Target, the PurS subunit of phosphoribosylformylglycinamidine synthase from Dadabacteria bacterium: MKQFSVKIEVKLKPVVLDPQGKAVLNALSGLGFSGVSDARVGKIVELTMEGASADEVGRKADEMCRKLLSNPVIEDSSVEITEK

Starting nanobody (VHH): DVQLQESGGGLVQAGGSLRLSCAASGSILSLNQIGWWRQAPGKEREFVARIHRSMWTVLADSVKGRFTISIDSAENTLALQMNRLKPEDTAVYYCFAEGFGQYWGQGTQVTVSS

A model of the two together, with the target as the first chain:
Amino acid sequence: MKQFSVKIEVKLKPVVLDPQGKAVLNALSGLGFSGVSDARVGKIVELTMEGASADEVGRKADEMCRKLLSNPVIEDSSVEITEK
Amino acid sequence: DVQLQESGGGLVQAGGSLRLSCAASGSILSLNQIGWWRQAPGKEREFVARIHRSMWTVLADSVKGRFTISIDSAENTLALQMNRLKPEDTAVYYCFAEGFGQYWGQGTQVTVSS
């Protein structure tokens, strides 16, 4: 079994409104920061996974995204795998 | 039968950036995987990065955090963005695709001077 570093980024699709981004934008304005026209917030999930190959790990990570880590209706996910 | 043509190689100083492109004769999205390998003088060809059909990416540990691989589906090209280049990144970079068979480009030279 080999060990892999897996980085998953989850972001809202561009056309989807981002209430957390809007809250950040408003808070920055209230603190006196000017010149900020938009803000969007996403999440990063970093996993250490074991598997026989990067392809096996990739299939599992993709399934994790579909079942738990992202909502494919409103979010895009990306998976980056590195063998340790 | 898929034909691959690399471009974007050249000479760059250490710490610099280059962007490689690979044009494919068939739809990249129909391939099982497509990626980059490199071969330094006197060494065996080594894996750099690849994208699987389901769009996950695999990076060699030596380039993690410095290189980014992507597909431009509208242009049907594969790209490799190489940042913070080091002399040890000097090599011929080959585009590689796997579908029904295995396909290789002719390679593009990347030279990183100290």

The site on PurS has a helical part (Ala54, Asp55, Gly58, Arg59, Asp62) and a strand part (Ser5 and Val79 through Glu83). The nanobody meets it mainly with CDR2. Binder Arg50 forms a salt bridge with the helix, Trp56 lies between helix and strand, and Val58 touches the helix, while Thr57 and Leu59 pair with the strand through their backbones. Framework residues Asp61 and Lys64 rest against target Thr82, and Lys64 also hydrogen-bonds to target Ser5.

Numbering runs sequentially along each chain, without an antibody scheme. All structures and binding changes here come from computation, and none is a laboratory measurement. Each mutant carries one swap and is compared with the working design, the best one up to that point.

## Arg50His

With Arg50His in CDR2, the modelled interaction gets weaker. The binder's arginine forms a salt bridge with target Asp55, whereas the mutant has no reliable docked position. Histidine is shorter and mostly uncharged at neutral pH, so it probably cannot maintain that pairing.

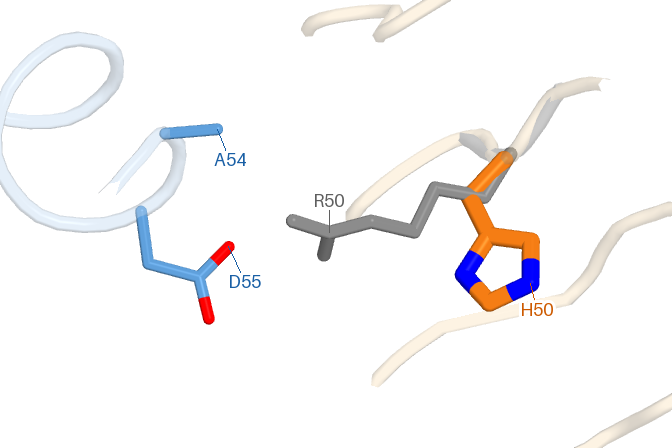
Arg50His near target Ala54 and Asp55, overlaid on the earlier pose, with the old side chain gray, the new one orange and target residues blue. These views use one predicted model apiece and draw its polar contacts as dashes; the text goes by what most predictions agree on, which may be fewer bonds.

## His52Asn

His52Asn, also in CDR2, is predicted to diminish binding. The histidine only grazes target Asp55, yet with asparagine the nanobody's placement becomes uncertain. So faint a contact does not explain the loss, though the ring may help shape the loop.

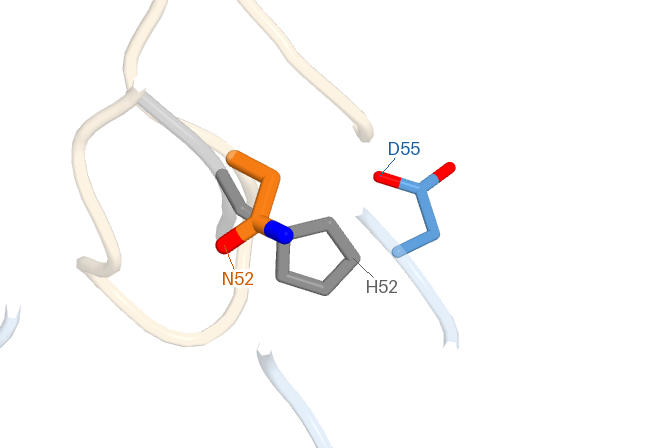
His52Asn beside target Asp55, superimposed on the earlier pose.

## Thr57Ser

Thr57Ser makes the modelled interaction stronger and enters the working design. Both residues pair backbone to backbone with target Val79 and Ile81, and both make a further hydrogen bond to the Val79 backbone. The contacts therefore leave the gain unexplained. Serine keeps the hydroxyl and drops a methyl group, which may ease the fit against the strand.

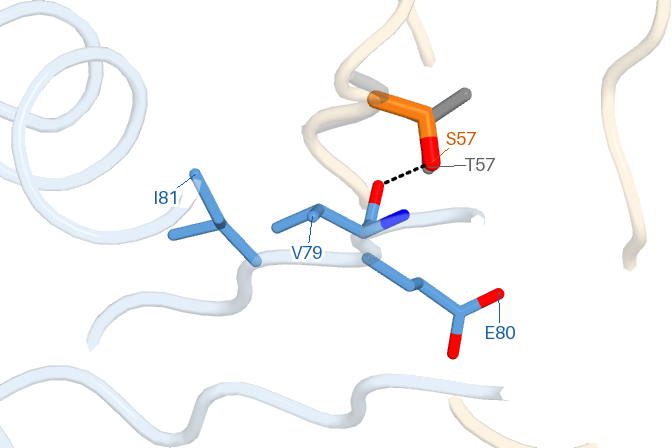
Thr57Ser with target Val79, Glu80 and Ile81.

## Arg50Pro

Arg50Pro is predicted to diminish binding sharply, and no dependable pose emerges. Proline has no charge to offer target Asp55 in place of the arginine's salt bridge. Its ring also restricts the backbone, which could add to the cost.

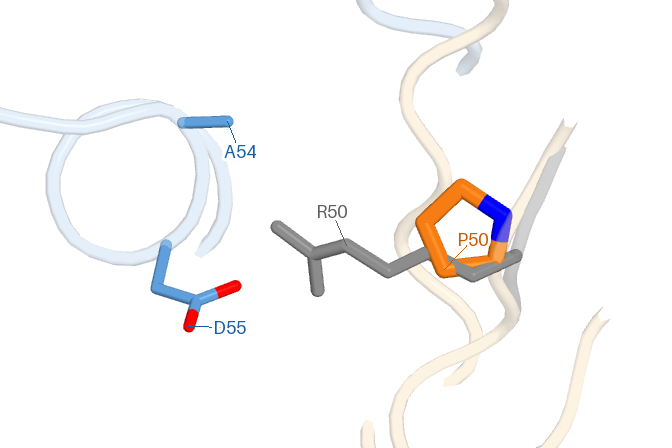
Arg50Pro placed on the earlier pose, near target Ala54 and Asp55.

## Arg50Gly

The modelled interaction gets much weaker with Arg50Gly. The side chain that reaches target Asp55 is gone, and the complex cannot be placed with confidence. Glycine is as flexible as proline is rigid, so the missing arginine is the likelier common cause.

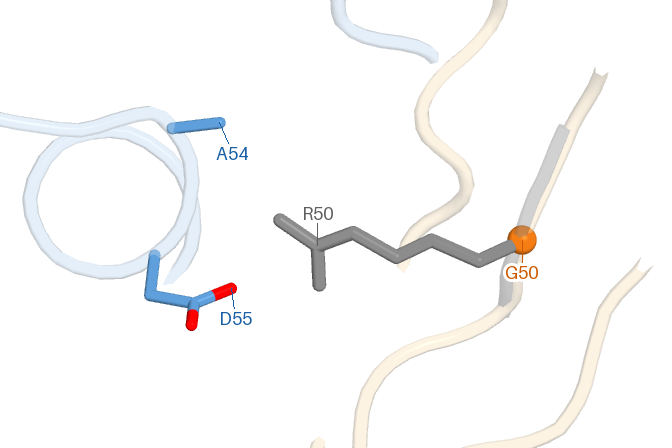
Arg50Gly and target Ala54 and Asp55, shown in the earlier pose.

## Leu59Arg

Leu59Arg weakens the modelled interaction. The binder's leucine lies against target Glu80 and pairs its backbone with Ile81. Arginine could in principle attract the glutamate, but the mutant finds no convincing pose. A long, flexible, charged side chain may be a poor support for the strand pairing.

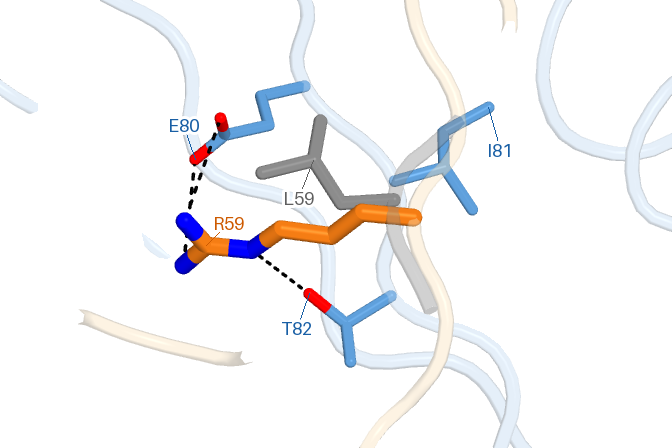
Leu59Arg with target Glu80, Ile81 and Thr82.

## Leu59Val

Leu59Val is predicted to boost binding greatly and is carried forward. Valine keeps the contact with target Glu80 and the backbone pairing with Ile81, although binder Lys64 loses its hydrogen bond to target Ser5. No new contact at the swapped position accounts for the gain. Valine branches at its beta carbon and favors an extended backbone, so it may hold this stretch of CDR2 in the shape needed for pairing.

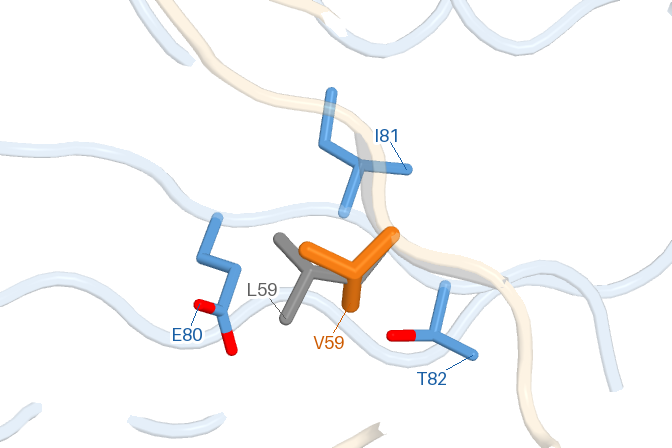
Leu59Val alongside target Glu80, Ile81 and Thr82.

## Val58Gly

Val58Gly leaves the modelled interaction far weaker, with no well-defined pose. In the working design this valine nestles against target Ala54 and Ile81, linking helix and strand. Glycine removes that nonpolar contact and probably loosens the backbone between the two residues that pair with the strand.

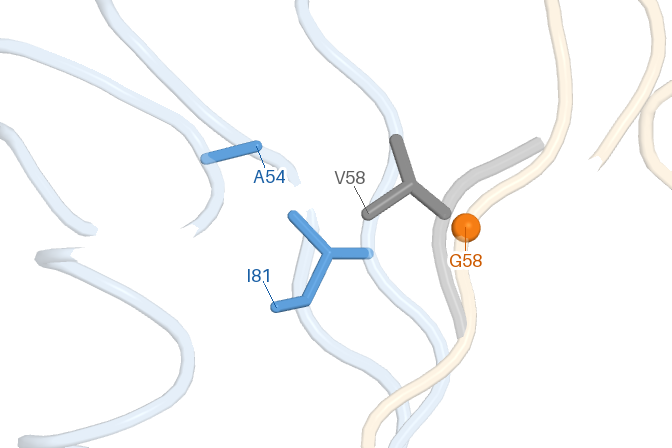
Val58Gly overlaid on the earlier pose, with target Ala54 and Ile81.

## Ser57Asn

A large drop in predicted binding follows Ser57Asn. The serine's backbone bonds to target Val79 and Ile81, while the asparagine mutant has no trustworthy placement. Asparagine is polar too, but its larger amide may not fit where the two chains run so close together.

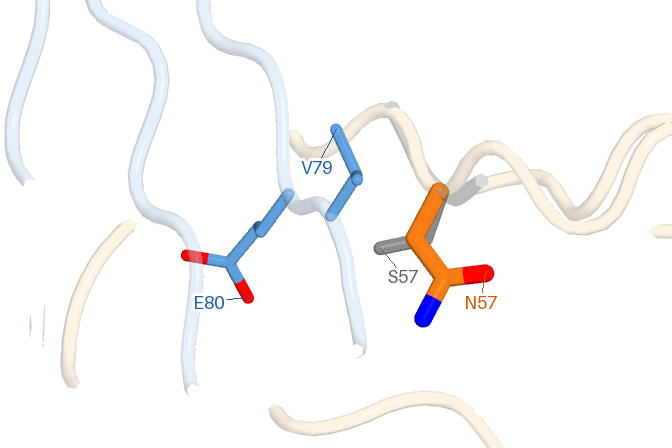
Ser57Asn near target Val79 and Glu80, superimposed on the earlier pose.

## Arg50Leu

Arg50Leu is predicted to diminish binding severely, leaving the docking uncertain. Leucine restores some of the bulk that glycine lacks, but it cannot form the salt bridge with target Asp55. Filling the space with a nonpolar group appears to be no substitute for the charge.

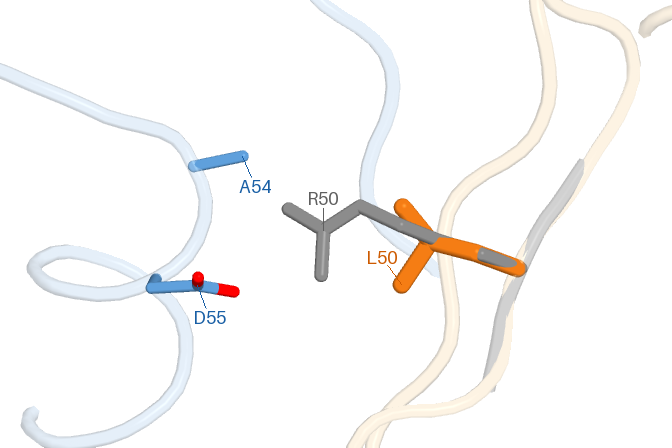
Arg50Leu in the earlier pose, beside target Ala54 and Asp55.

## Arg50His with Ser57 and Val59

Arg50His, now made in the design carrying Thr57Ser/Leu59Val, gives a much weaker modelled interaction. Once more the arginine's bridge to target Asp55 gives way to an unresolved pose. The two retained swaps along the strand do not seem to compensate for losing this link to the helix.

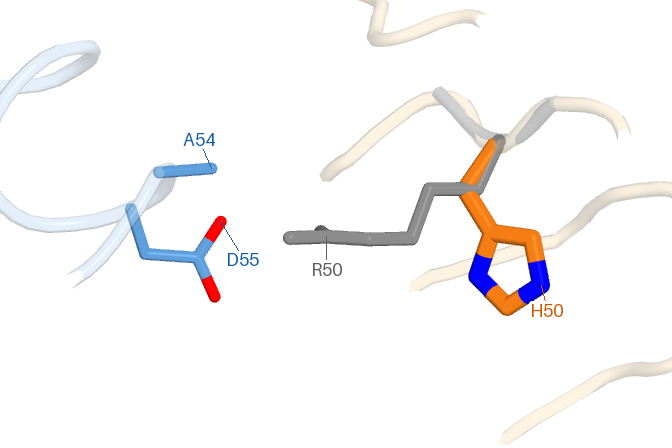
Arg50His with target Ala54 and Asp55, placed on the earlier pose.

## Val59His

With Val59His, predicted binding falls steeply. Valine sits against target Glu80 and bonds to the Ile81 backbone, but the histidine mutant cannot be docked reliably. Its polar ring lacks beta branching, which fits the idea that this position needs a side chain that steadies a strand.

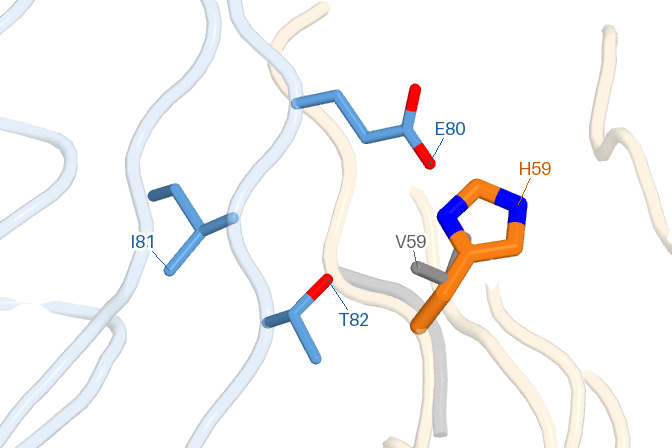
Val59His with target Glu80, Ile81 and Thr82.

## Ser57Asp

Ser57Asp makes the modelled interaction much weaker. The serine's pairing with target Val79 and Ile81 gives way to an uncertain arrangement. Aspartate shares asparagine's shape and may crowd the same space, and it also brings a negative charge near target Glu80.

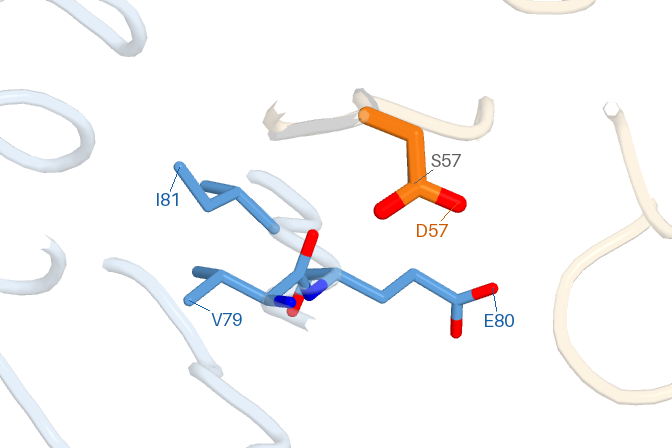
Ser57Asp overlaid on the earlier pose, with target Val79, Glu80 and Ile81.

## Ser57Ala

Ser57Ala is predicted to diminish binding heavily. Alanine has the backbone groups with which serine binds target Val79 and Ile81, yet no reliable pose results. Crowding cannot explain this, since alanine is smaller. The hydroxyl shared by serine and threonine probably matters, perhaps through the extra bond to the Val79 backbone, although that bond is not present in every serine model.

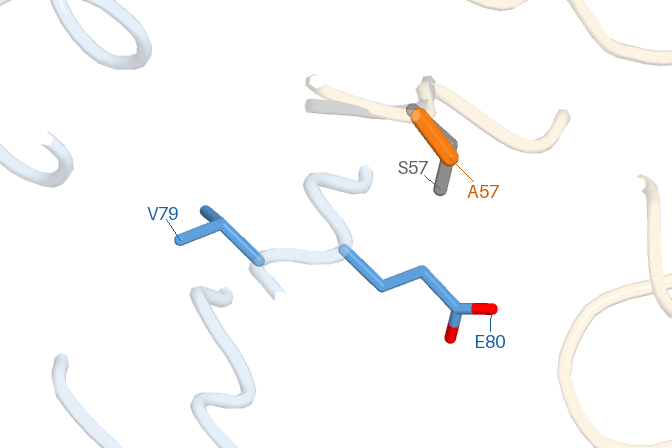
Ser57Ala near target Val79 and Glu80, shown in the earlier pose.

## Val59Ile

Val59Ile leaves the modelled interaction essentially unchanged, so valine stays. Isoleucine keeps the contact with target Glu80 and the pairing with Ile81, and adds a backbone hydrogen bond to Thr82 without evident benefit. It matches leucine in size but branches like valine, suggesting that shape counts for more than size here.

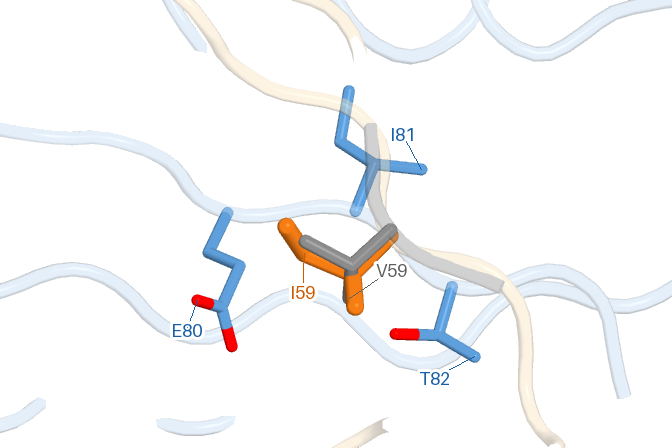
Val59Ile beside target Glu80, Ile81 and Thr82.

## Val59Lys

The modelled interaction gets far weaker with Val59Lys. Lysine retains valine's contacts with target Glu80 and Ile81 and even adds a salt bridge to Glu80. Elsewhere, binder Trp56 loses a hydrogen bond that it makes to target Asp55 in the working design. The new charge pair probably cannot repay the loss of beta branching, in line with the arginine result.

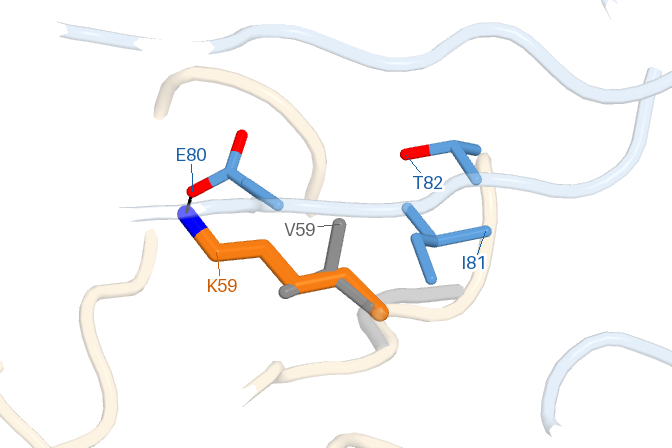
Val59Lys with target Glu80, Ile81 and Thr82.

## Met55Lys

Met55Lys in CDR2 is predicted to boost binding and joins the working design. Methionine and lysine both just brush target Asp62 and Val79, so the contacts offer no clear explanation. A positive charge may suit this acidic surface through longer-range attraction, even though no salt bridge forms.

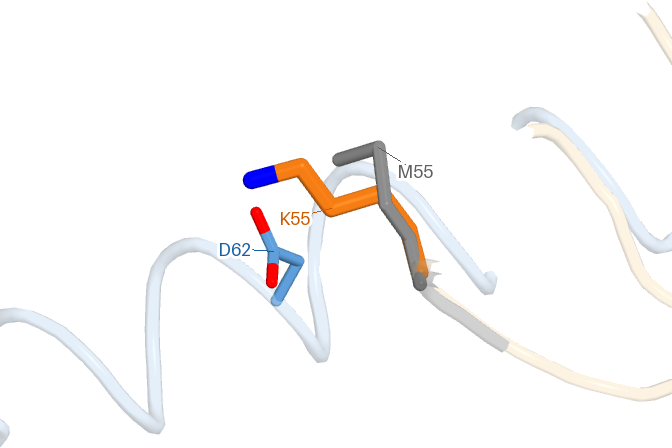
Met55Lys near target Asp62.

## Gln33Glu

Gln33Glu in CDR1 makes little difference to predicted binding and is not kept. The glutamine has no consistent contact with PurS, while the glutamate puts a negative charge close to target Asp55. Any repulsion seems to be tolerated, perhaps because binder Arg50 offsets it.

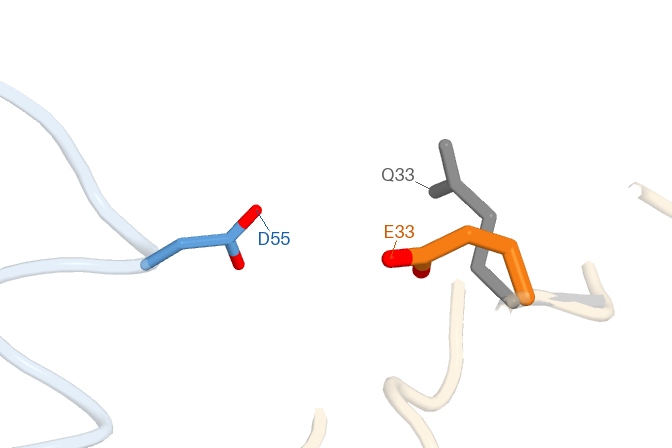
Gln33Glu near target Asp55.

## Trp56Arg

Trp56Arg greatly weakens the modelled interaction, and the pose becomes unreliable. The tryptophan hydrogen-bonds to target Asp55 and lies against Asp55, Gly58, Arg59 and Asp62 on the helix and Val79 and Ile81 on the strand. Arginine could pair with the aspartates, but it probably cannot replace a broad ring in the space over target Gly58, and target Arg59 may repel it.

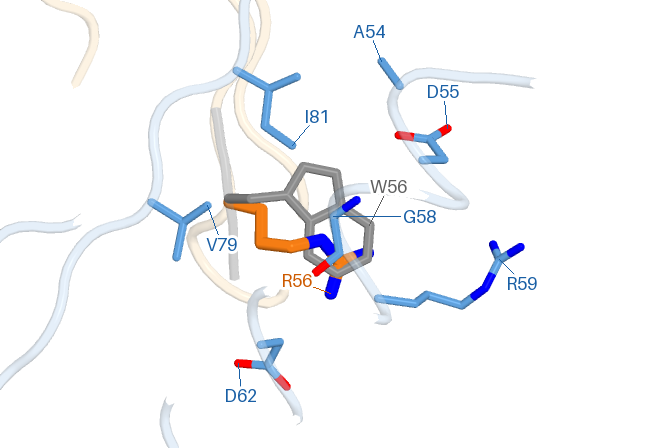
Trp56Arg overlaid on the earlier pose, with target Ala54, Asp55, Gly58, Arg59, Asp62, Val79 and Ile81.

## The resulting design

The best design overall carries Met55Lys/Thr57Ser/Leu59Val: DVQLQESGGGLVQAGGSLRLSCAASGSILSLNQIGWWRQAPGKEREFVARIHRSKWSVVADSVKGRFTISIDSAENTLALQMNRLKPEDTAVYYCFAEGFGQYWGQGTQVTVSS

Its predicted binding is far stronger than that of the starting nanobody, and the modelled interface is moderately confident. In this model, binder Lys64 again hydrogen-bonds to target Ser5, and Ser57 makes its extra bond to the backbone of target Val79.

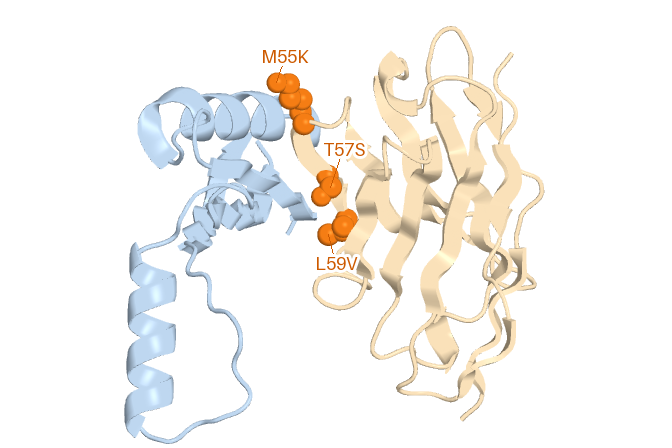
The whole final complex, with the target pale blue, the binder pale orange and the side chains that differ from the start as orange spheres.

## What PurS wants from a binder

The predictions favor a CDR2 that holds the helix and the strand together. Toward the helix, they favor arginine at binder position 50 to pair with target Asp55, tryptophan at 56 to span both elements, and a nonpolar side chain such as valine at 58 against target Ala54. Along target Val79 to Ile81, they favor a small hydroxyl residue at binder position 57, serine over threonine, and a beta-branched nonpolar residue at 59, either valine or isoleucine. At the edges, lysine is preferred to methionine at binder position 55, and histidine to asparagine at 52.

The swaps to avoid are those that remove the charge of binder Arg50, the ring of Trp56, the hydroxyl at 57 or the side chain at 58. The predictions also disfavor arginine, lysine and histidine at binder position 59, despite the neighboring target Glu80. On this acidic site, added positive charge appears useful at the rim, but costly where it replaces a residue that provides shape and packing.